# Shaping a minibinder for a putative 3-methyladenine DNA glycosylase

A tyrosine on a loop is the landmark of this site on a putative bacterial 3-methyladenine DNA glycosylase. Nearby lie a methionine, other tyrosines and several arginines. The binder is a helical miniprotein of 69 residues. All structures and binding effects described here are computed estimates, which only experiments could confirm.

Target sequence: MKLDKTFFARNTLDVAKDLLGKTLVVKIDGKVKRGIIVETEGYMGPDDLACHGRFGKTERSKVLFSGPGTVYVYLIYGMYYMLNFVTEKKDYPSAVLIRAIEPLNEKGSIKDLRKLGSGPGRLTRWLGITKSHNGLSINGDEIFVEDNGLNDFEIVETTRVGVEYAGYFAQKPWRFYIRDNEFVSRK

Starting binder: DKEELVDMMMEVDLGPYYVQRIAREAREAVGDDPGKIKAWIHENYKHLTSKERDAIAAYTEYLIEKERQ

In silico complex, binder last:
Amino acid sequence: MKLDKTFFARNTLDVAKDLLGKTLVVKIDGKVKRGIIVETEGYMGPDDLACHGRFGKTERSKVLFSGPGTVYVYLIYGMYYMLNFVTEKKDYPSAVLIRAIEPLNEKGSIKDLRKLGSGPGRLTRWLGITKSHNGLSINGDEIFVEDNGLNDFEIVETTRVGVEYAGYFAQKPWRFYIRDNEFVSRK
Amino acid sequence: DKEELVDMMMEVDLGPYYVQRIAREAREAVGDDPGKIKAWIHENYKHLTSKERDAIAAYTEYLIEKERQ
Repeated sequence: MKLDKTFFARNTLDVAKDLLGKTLVVKIDGKVKRGIIVETEGYMGPDDLACHGRFGKTERSKVLFSGPGTVYVYLIYGMYYMLNFVTEKKDYPSAVLIRAIEPLNEKGSIKDLRKLGSGPGRLTRWLGITKSHNGLSINGDEIFVEDNGLNDFEIVETTRVGVEYAGYFAQKPWRFYIRDNEFVSRK
Repeated sequence: DKEELVDMMMEVDLGPYYVQRIAREAREAVGDDPGKIKAWIHENYKHLTSKERDAIAAYTEYLIEKERQ
């Protein structure tokens, strides 16, 4: 049921697709929040011009080199956080970005629930994920993933969001989402 | 007001490097006046939605204010 580091210790694109339908579980300040992962992106190591690892190991990117199953969290615009899971192997800077989740056990219309989970900044704000969680292991009990057997869906593969600067790599179909799912952030 | 900007940026979900480039281009073209920046972005990035252009303009104003602190 709970995934361990070995799930993440393989090809980043396979991990990105296999995370779809899994449940992201976050336990912060005595509160437990759950969401089904519905949209992911793969960032494919030092040769991928869209990946933070293309500049090598820096203070900002060092967590990306820590090995599979490491939580990598970074701030953008000075405003909100992006949640990633490191993949493949130690010292190889690859990861999966979580772009959208379906909130579980929350009341509201689809429109209201999309504001909680349908976007990479929305989901981290709702879950309470901040810089203090950067570097955690998914083997811990604060941020982890469960397999609850949800796999009866089609996967769409398309281009990543906001990586236009990455040239050829911007055209790679390394964004994955559950087809016809209401909580996908961008179609 | 800052919370509103954060919501706008989350909603439009644009790439940070793209947004930062547009902000720099606008400031280079018309200086740091928020009204001129907004007008410039709306004129030069018509392929973006109105919400996207408004979010970039608001973010650019936020950057200018932050630099004064």

Each step mutates the reference, meaning the best design so far, and is compared with it. Mutations always belong to the binder. The starting design is the first reference.

## Step 1: Y17M and V19Q

In helix 2, binder Y17 rests on target Y165 and binder V19 on target Y77. What happens when they become methionine and glutamine?

Prediction: The pair is disfavored by the calculation. Both new residues keep their partners and binder R21 reaches target Y165, but binder L14 and P16 lose hold of target Y77. More flexible side chains may seat the helix less firmly, though their separate effects are unknown.

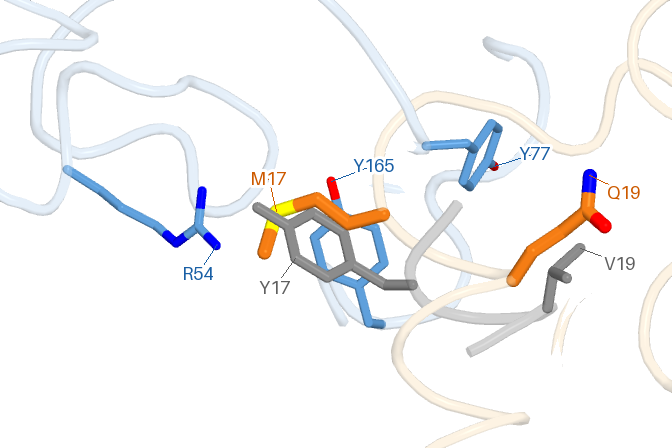
Y17M and V19Q beside target R54, Y77 and Y165, with old side chains in gray, new ones in orange and target residues in blue. Dashes in these pictures mark polar contacts in a single prediction; the text counts only contacts that most of the models share.

## Step 2: D13Y and Y59I

Binder D13, in a loop, forms a salt bridge with target R99, touches P120 and makes a backbone hydrogen bond to R186. Binder Y59, in helix 4, lies against target Y77 and M79. How do tyrosine and isoleucine fare in their places?

Prediction: The design is far inferior by the score, and no reliable bound arrangement emerges. Losing the charge pair, the aromatic packing or both could be responsible.

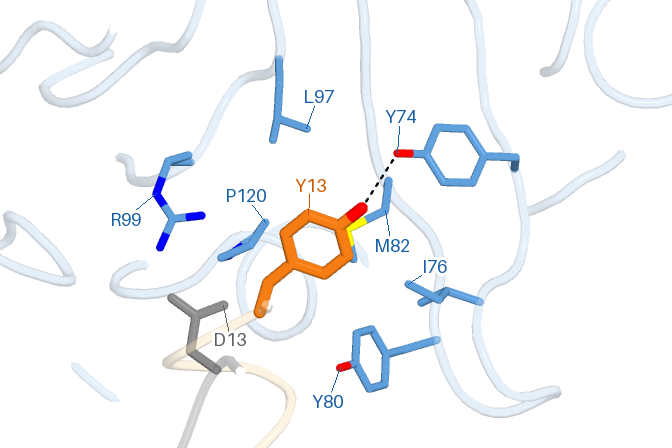
D13Y with target residues including Y80, R99 and P120.

## Step 3: Y62S

The ring of binder Y62, in helix 4, meets target M79. What does a small, polar serine do here?

Prediction: Predicted affinity is much lower. S62 makes no lasting contact, and binder Y59 also loses target M79. Aromatic rings pair well with methionine, and the two tyrosines probably cradle it together.

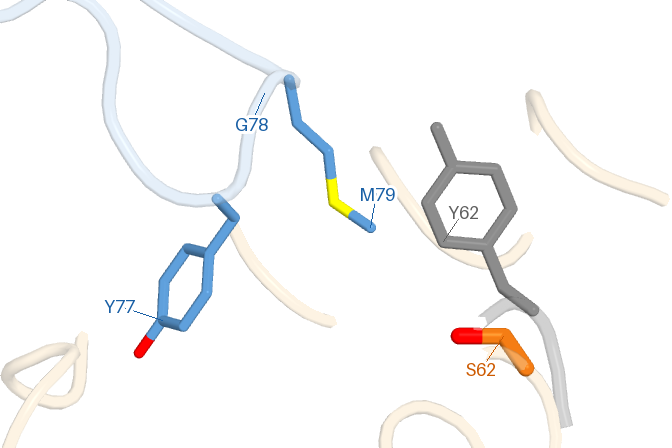
Y62S near target Y77, G78 and M79.

## Step 4: L14R

Binder L14, a loop residue, hydrogen-bonds through its backbone to target Y77. Does the side chain matter if it becomes arginine?

Prediction: The mutation is expected to hurt badly. R14 only grazes target Y77, G162 and E164. Helix 1 rearranges its contacts: binder K2, E3 and V6 find new partners, while V6, M10 and V12 lose target M79, R125 and R186, respectively. Leucine may hold the loop in a shape that a long, charged side chain disturbs.

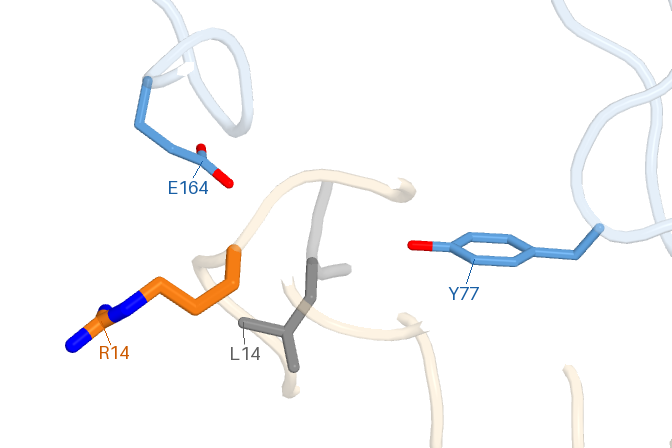
L14R with target Y77 and E164.

## Step 5: Y59M

Binder Y59 spans target Y77 and M79. How does methionine compare with the ring?

Prediction: The predicted effect is negative. M59 touches the same residues, so the contacts alone do not explain the loss. A flat, rigid ring may fit this surface better than a flexible chain.

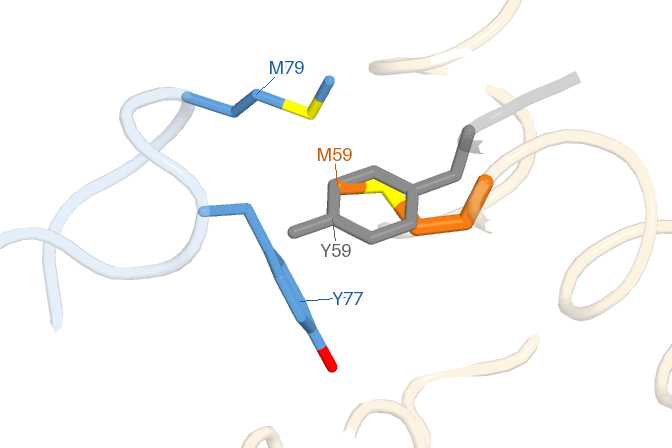
Y59M with target Y77 and M79.

## Step 6: M9D and Y62F

Binder M9, in helix 1, sits against target Y77 and M79, and binder Y62 also meets M79. What follows from adding a charge at 9 and removing the hydroxyl at 62?

Prediction: The calculation strongly disfavors the pair and cannot place the binder with confidence. Burying a carboxylate against nonpolar groups is usually costly, but the two mutations cannot be separated here.

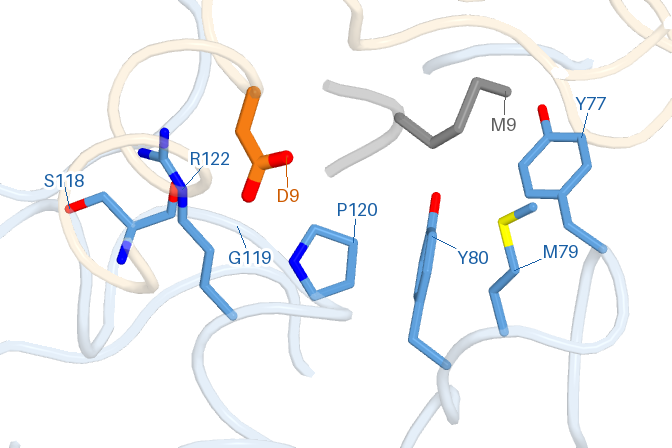
M9D, laid onto the earlier design's pose, with target residues including Y77, M79 and Y80.

## Step 7: Y18L

Binder Y18, in helix 2, only brushes target E164. What changes with leucine?

Prediction: Predicted affinity is higher, and Y18L enters the reference. L18 settles against target E164, perhaps because a smaller side chain fits along the glutamate's carbon stem. Backbone hydrogen bonds to target Y77 appear at binder Y17 and V19, while the L14 bond and P16 packing drop away.

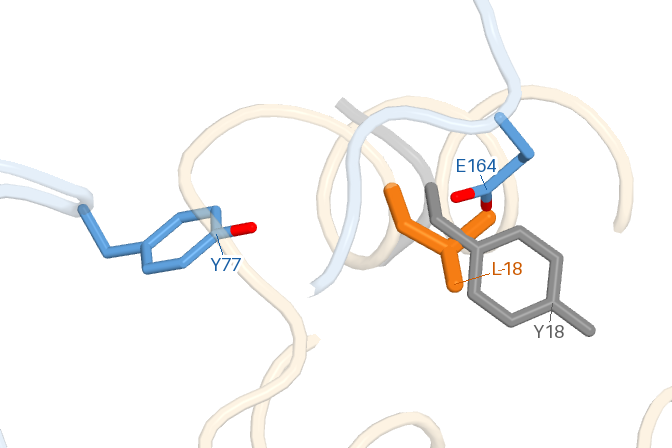
Y18L with target Y77 and E164.

## Step 8: V6A

Binder V6, in helix 1, leans on target M79. What is the effect of trimming it to alanine?

Prediction: The score is about level, so the reference keeps V6. A6 still reaches target M79, although binder M9 no longer does, which suggests that a small side chain suffices. Contacts with target Y77 switch back from the backbones of binder Y17 and V19 to L14 and P16.

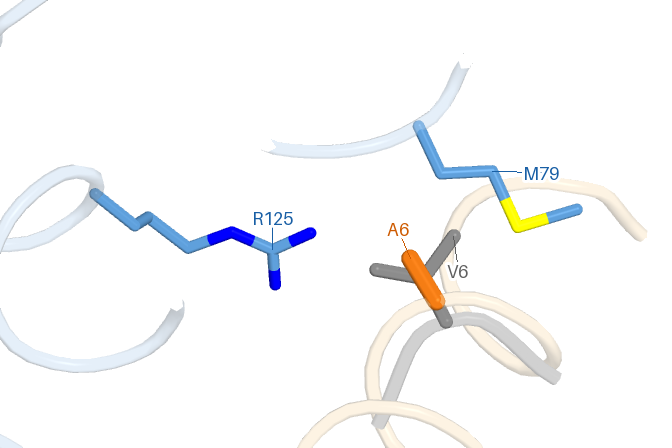
V6A with target M79 and R125.

## Step 9: M9F

Binder M9 contacts both Y77 and M79 of the target. How does phenylalanine, also hydrophobic, behave there?

Prediction: The predicted effect is strongly negative, with no dependable binding mode. Hydrophobicity alone appears insufficient. Methionine can probably bend into a space that a rigid ring cannot fit.

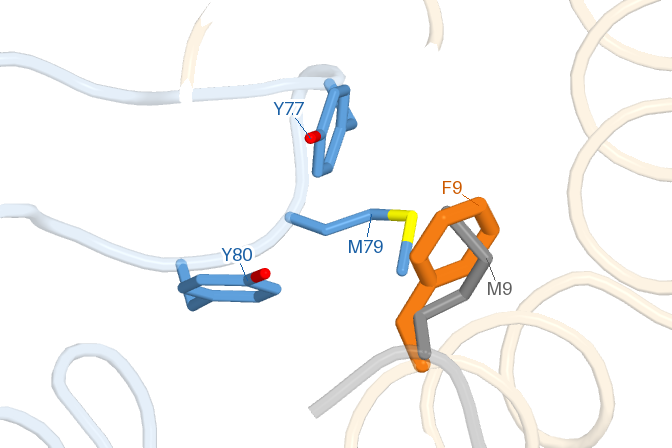
M9F with target Y77, M79 and Y80.

## Step 10: Y62K

Binder Y62 covers part of target M79. What if its ring gives way to a long, charged lysine?

Prediction: This variant is far inferior by the score. K62 finds no stable partner, and binder Y17 and V19 lose their backbone bonds to target Y77. Like serine, lysine seems unable to supply the broad face that M79 rests against.

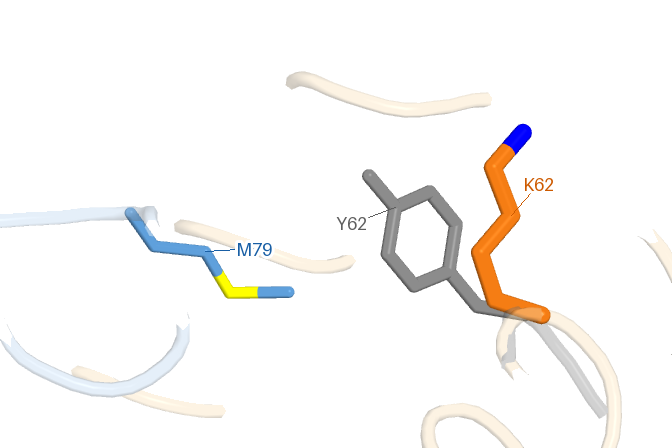
Y62K with target M79.

## Step 11: R21N

Binder R21, in helix 2, makes only glancing contact with target Y165. What comes of shortening it to a neutral asparagine?

Prediction: Predicted affinity is essentially unchanged, and R21 stays. N21 has no persistent target contact, so this position looks peripheral. Contacts with target Y77 again shift to binder L14 and P16 at no evident cost, which cautions against crediting step 7 to its new hydrogen bonds.

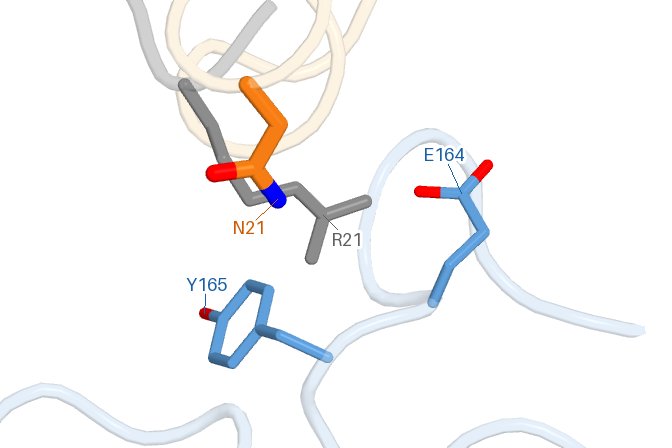
R21N with target E164 and Y165.

## Step 12: L5A

Binder L5, in helix 1, is another neighbor of target M79. How much does its bulk count?

Prediction: Alanine is expected neither to help nor to hurt, and the reference stands. A5 scarcely reaches target M79, but binder Y62 gains a hydrogen bond to the backbone of target G78, and the same switch occurs around Y77. L5 may contribute little, or the new bond may compensate.

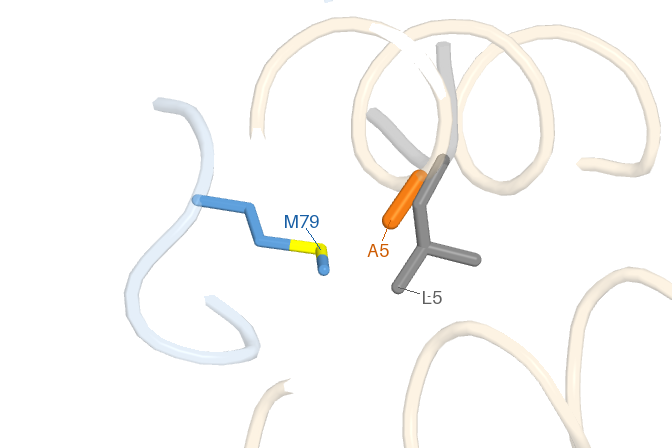
L5A with target M79.

## Step 13: G15V and L18Y

Binder G15, in the loop, makes a backbone hydrogen bond to target Y77, while binder L18 rests on target E164. What happens with valine at 15 and tyrosine restored at 18?

Prediction: The pair is heavily disfavored by the calculation, and the binder's placement becomes uncertain. This variant differs from the starting design only by G15V, which points to the valine. Glycine probably permits a tight turn or close approach that a branched side chain prevents.

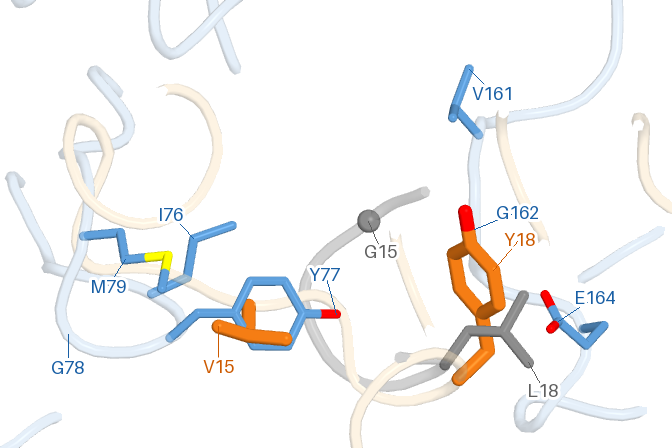
G15V and L18Y, laid onto the earlier design's pose, with target residues including Y77, G78 and E164.

## Step 14: P16Y

Binder P16, at the start of helix 2, lightly touches target I76, Y77, G162 and Y165. What does a large aromatic residue do here?

Prediction: The predicted effect is neutral, so P16 remains. Y16 lies against target I76 and Y77, and binder Y17 hydrogen-bonds to target R54. Backbone bonding to Y77 moves from binder Y17 and V19 to L14. The added contacts may be offset by the loss of proline's rigidity.

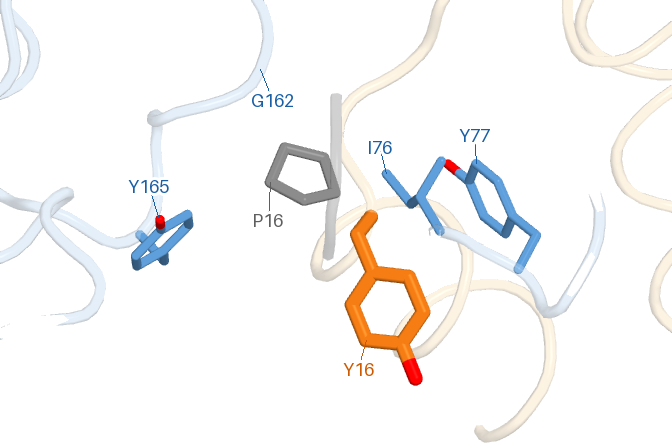
P16Y with target I76, Y77, G162 and Y165.

## Step 15: D1N and Q20N

Binder D1, at the chain's tip, has no regular target partner, whereas binder Q20, in helix 2, touches target Y77. What if both become asparagine?

Prediction: The pair is superior by the score, and both mutations join the reference. Neither asparagine holds a target contact, and binder L14 and P16 again take over from the Y17 and V19 backbones at target Y77. These contacts do not explain the gain, and neither mutation can be credited alone.

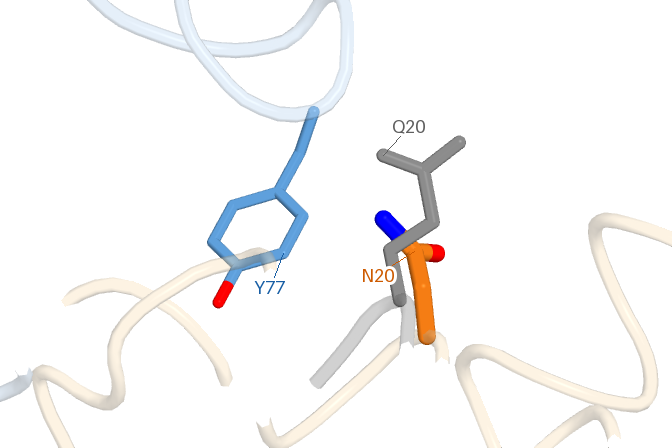
Q20N with target Y77.

## Step 16: M9Y and V12W

In helix 1, binder M9 nestles against target Y77 and M79, and the backbone of binder V12 bonds to target R186. How does the interface respond to aromatic rings at both positions?

Prediction: Predicted affinity is far lower, and no convincing complex forms in the model. Crowding at 9 would agree with M9F, but the tryptophan may also contribute.

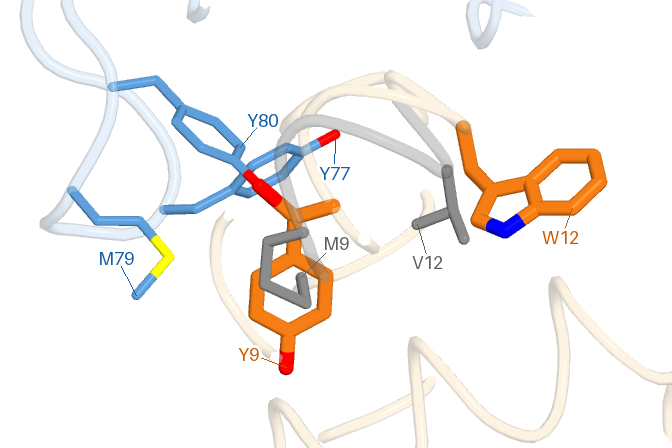
M9Y and V12W with target Y77, M79 and Y80.

## Step 17: M10I

Binder M10, in helix 1, fits among target Y80, G121, R122 and R125. How does branched isoleucine compare?

Prediction: The mutation is expected to help and is carried into the reference. I10 keeps the same partners, so the reason must be inferred. A compact, less flexible side chain may fit the tyrosine ring and arginine stems while giving up less freedom on binding.

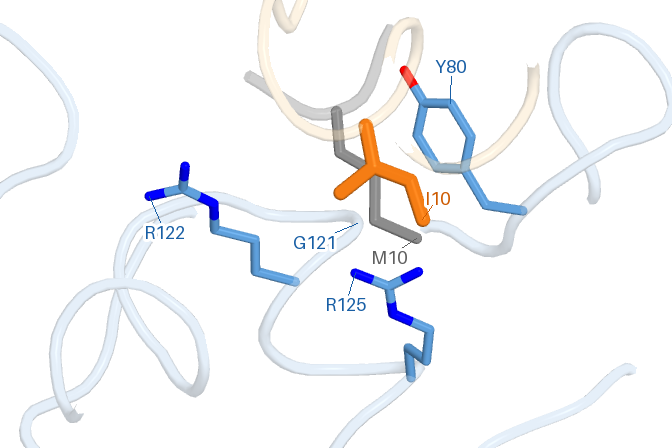
M10I with target Y80, G121, R122 and R125.

## Step 18: D13S and Y17R

Binder D13 now forms salt bridges with target R99 and R186, besides touching P120 and bonding to R186 through its backbone. Binder Y17 hydrogen-bonds to target R54 and rests on Y165. What do serine at 13 and arginine at 17 bring?

Prediction: The predicted effect is large and negative, leaving the reference in place. S13 only skims target Y80, R99, P120 and V161. R17 keeps target Y165 but brings its positive charge close to R54. A new salt bridge from binder E52 to target R186 does not make up the difference. Lost attraction and added repulsion could both contribute.

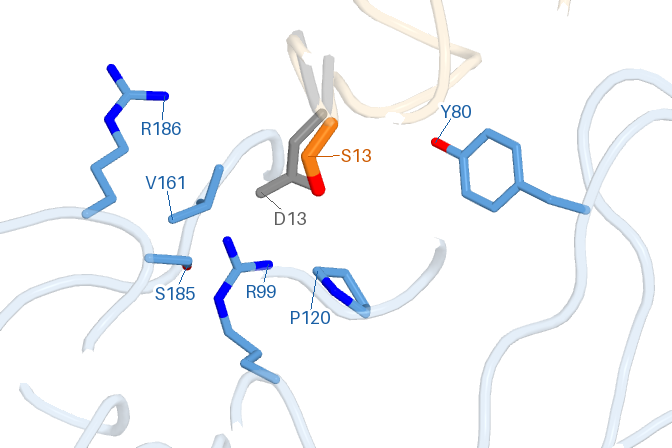
D13S with target residues including R99, P120 and R186.

## The resulting design

The best design carries D1N, M10I, Y18L and Q20N. It is far superior to the start by the score, and its interface is predicted with confidence.

Final binder: NKEELVDMMIEVDLGPYLVNRIAREAREAVGDDPGKIKAWIHENYKHLTSKERDAIAAYTEYLIEKERQ

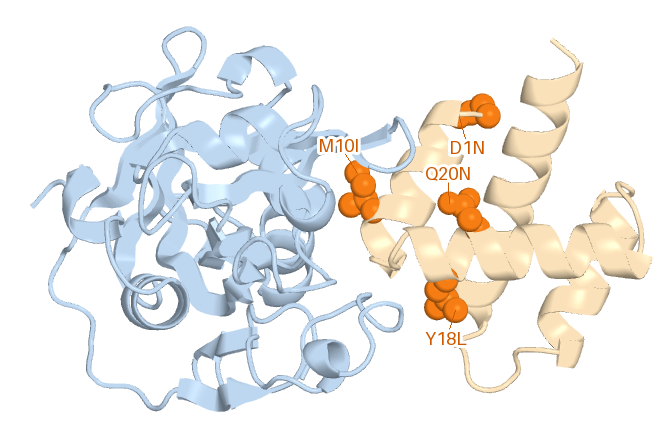
The final complex, with the target in pale blue, the binder in pale orange and side chains that differ from the start as orange spheres.

## What this target wants

The predictions favor a nonpolar cradle around target Y77 and M79, built from flexible methionine at binder position 9 and tyrosines at 59 and 62. They disfavor phenylalanine at 9, methionine at 59, and serine or lysine at 62. Isoleucine is preferred to methionine at 10, against target Y80 and the neighboring arginines, and leucine to tyrosine at 18, beside target E164.

In the binder's loop, the calculations favor keeping L14 and G15, whose backbones engage target Y77, and avoiding arginine at 14 or valine at 15. The target's arginines are met by binder D7 at R125, D13 at R99 and R186, and Y17 at R54. The case for these is less direct, since D7 is never varied and the others change only in pairs. Still, the models support an acid at 13 and caution against positive charge at 17. Positions 5, 6, 16 and 21 each tolerate the substitution tried, making them plausible places for further exploration.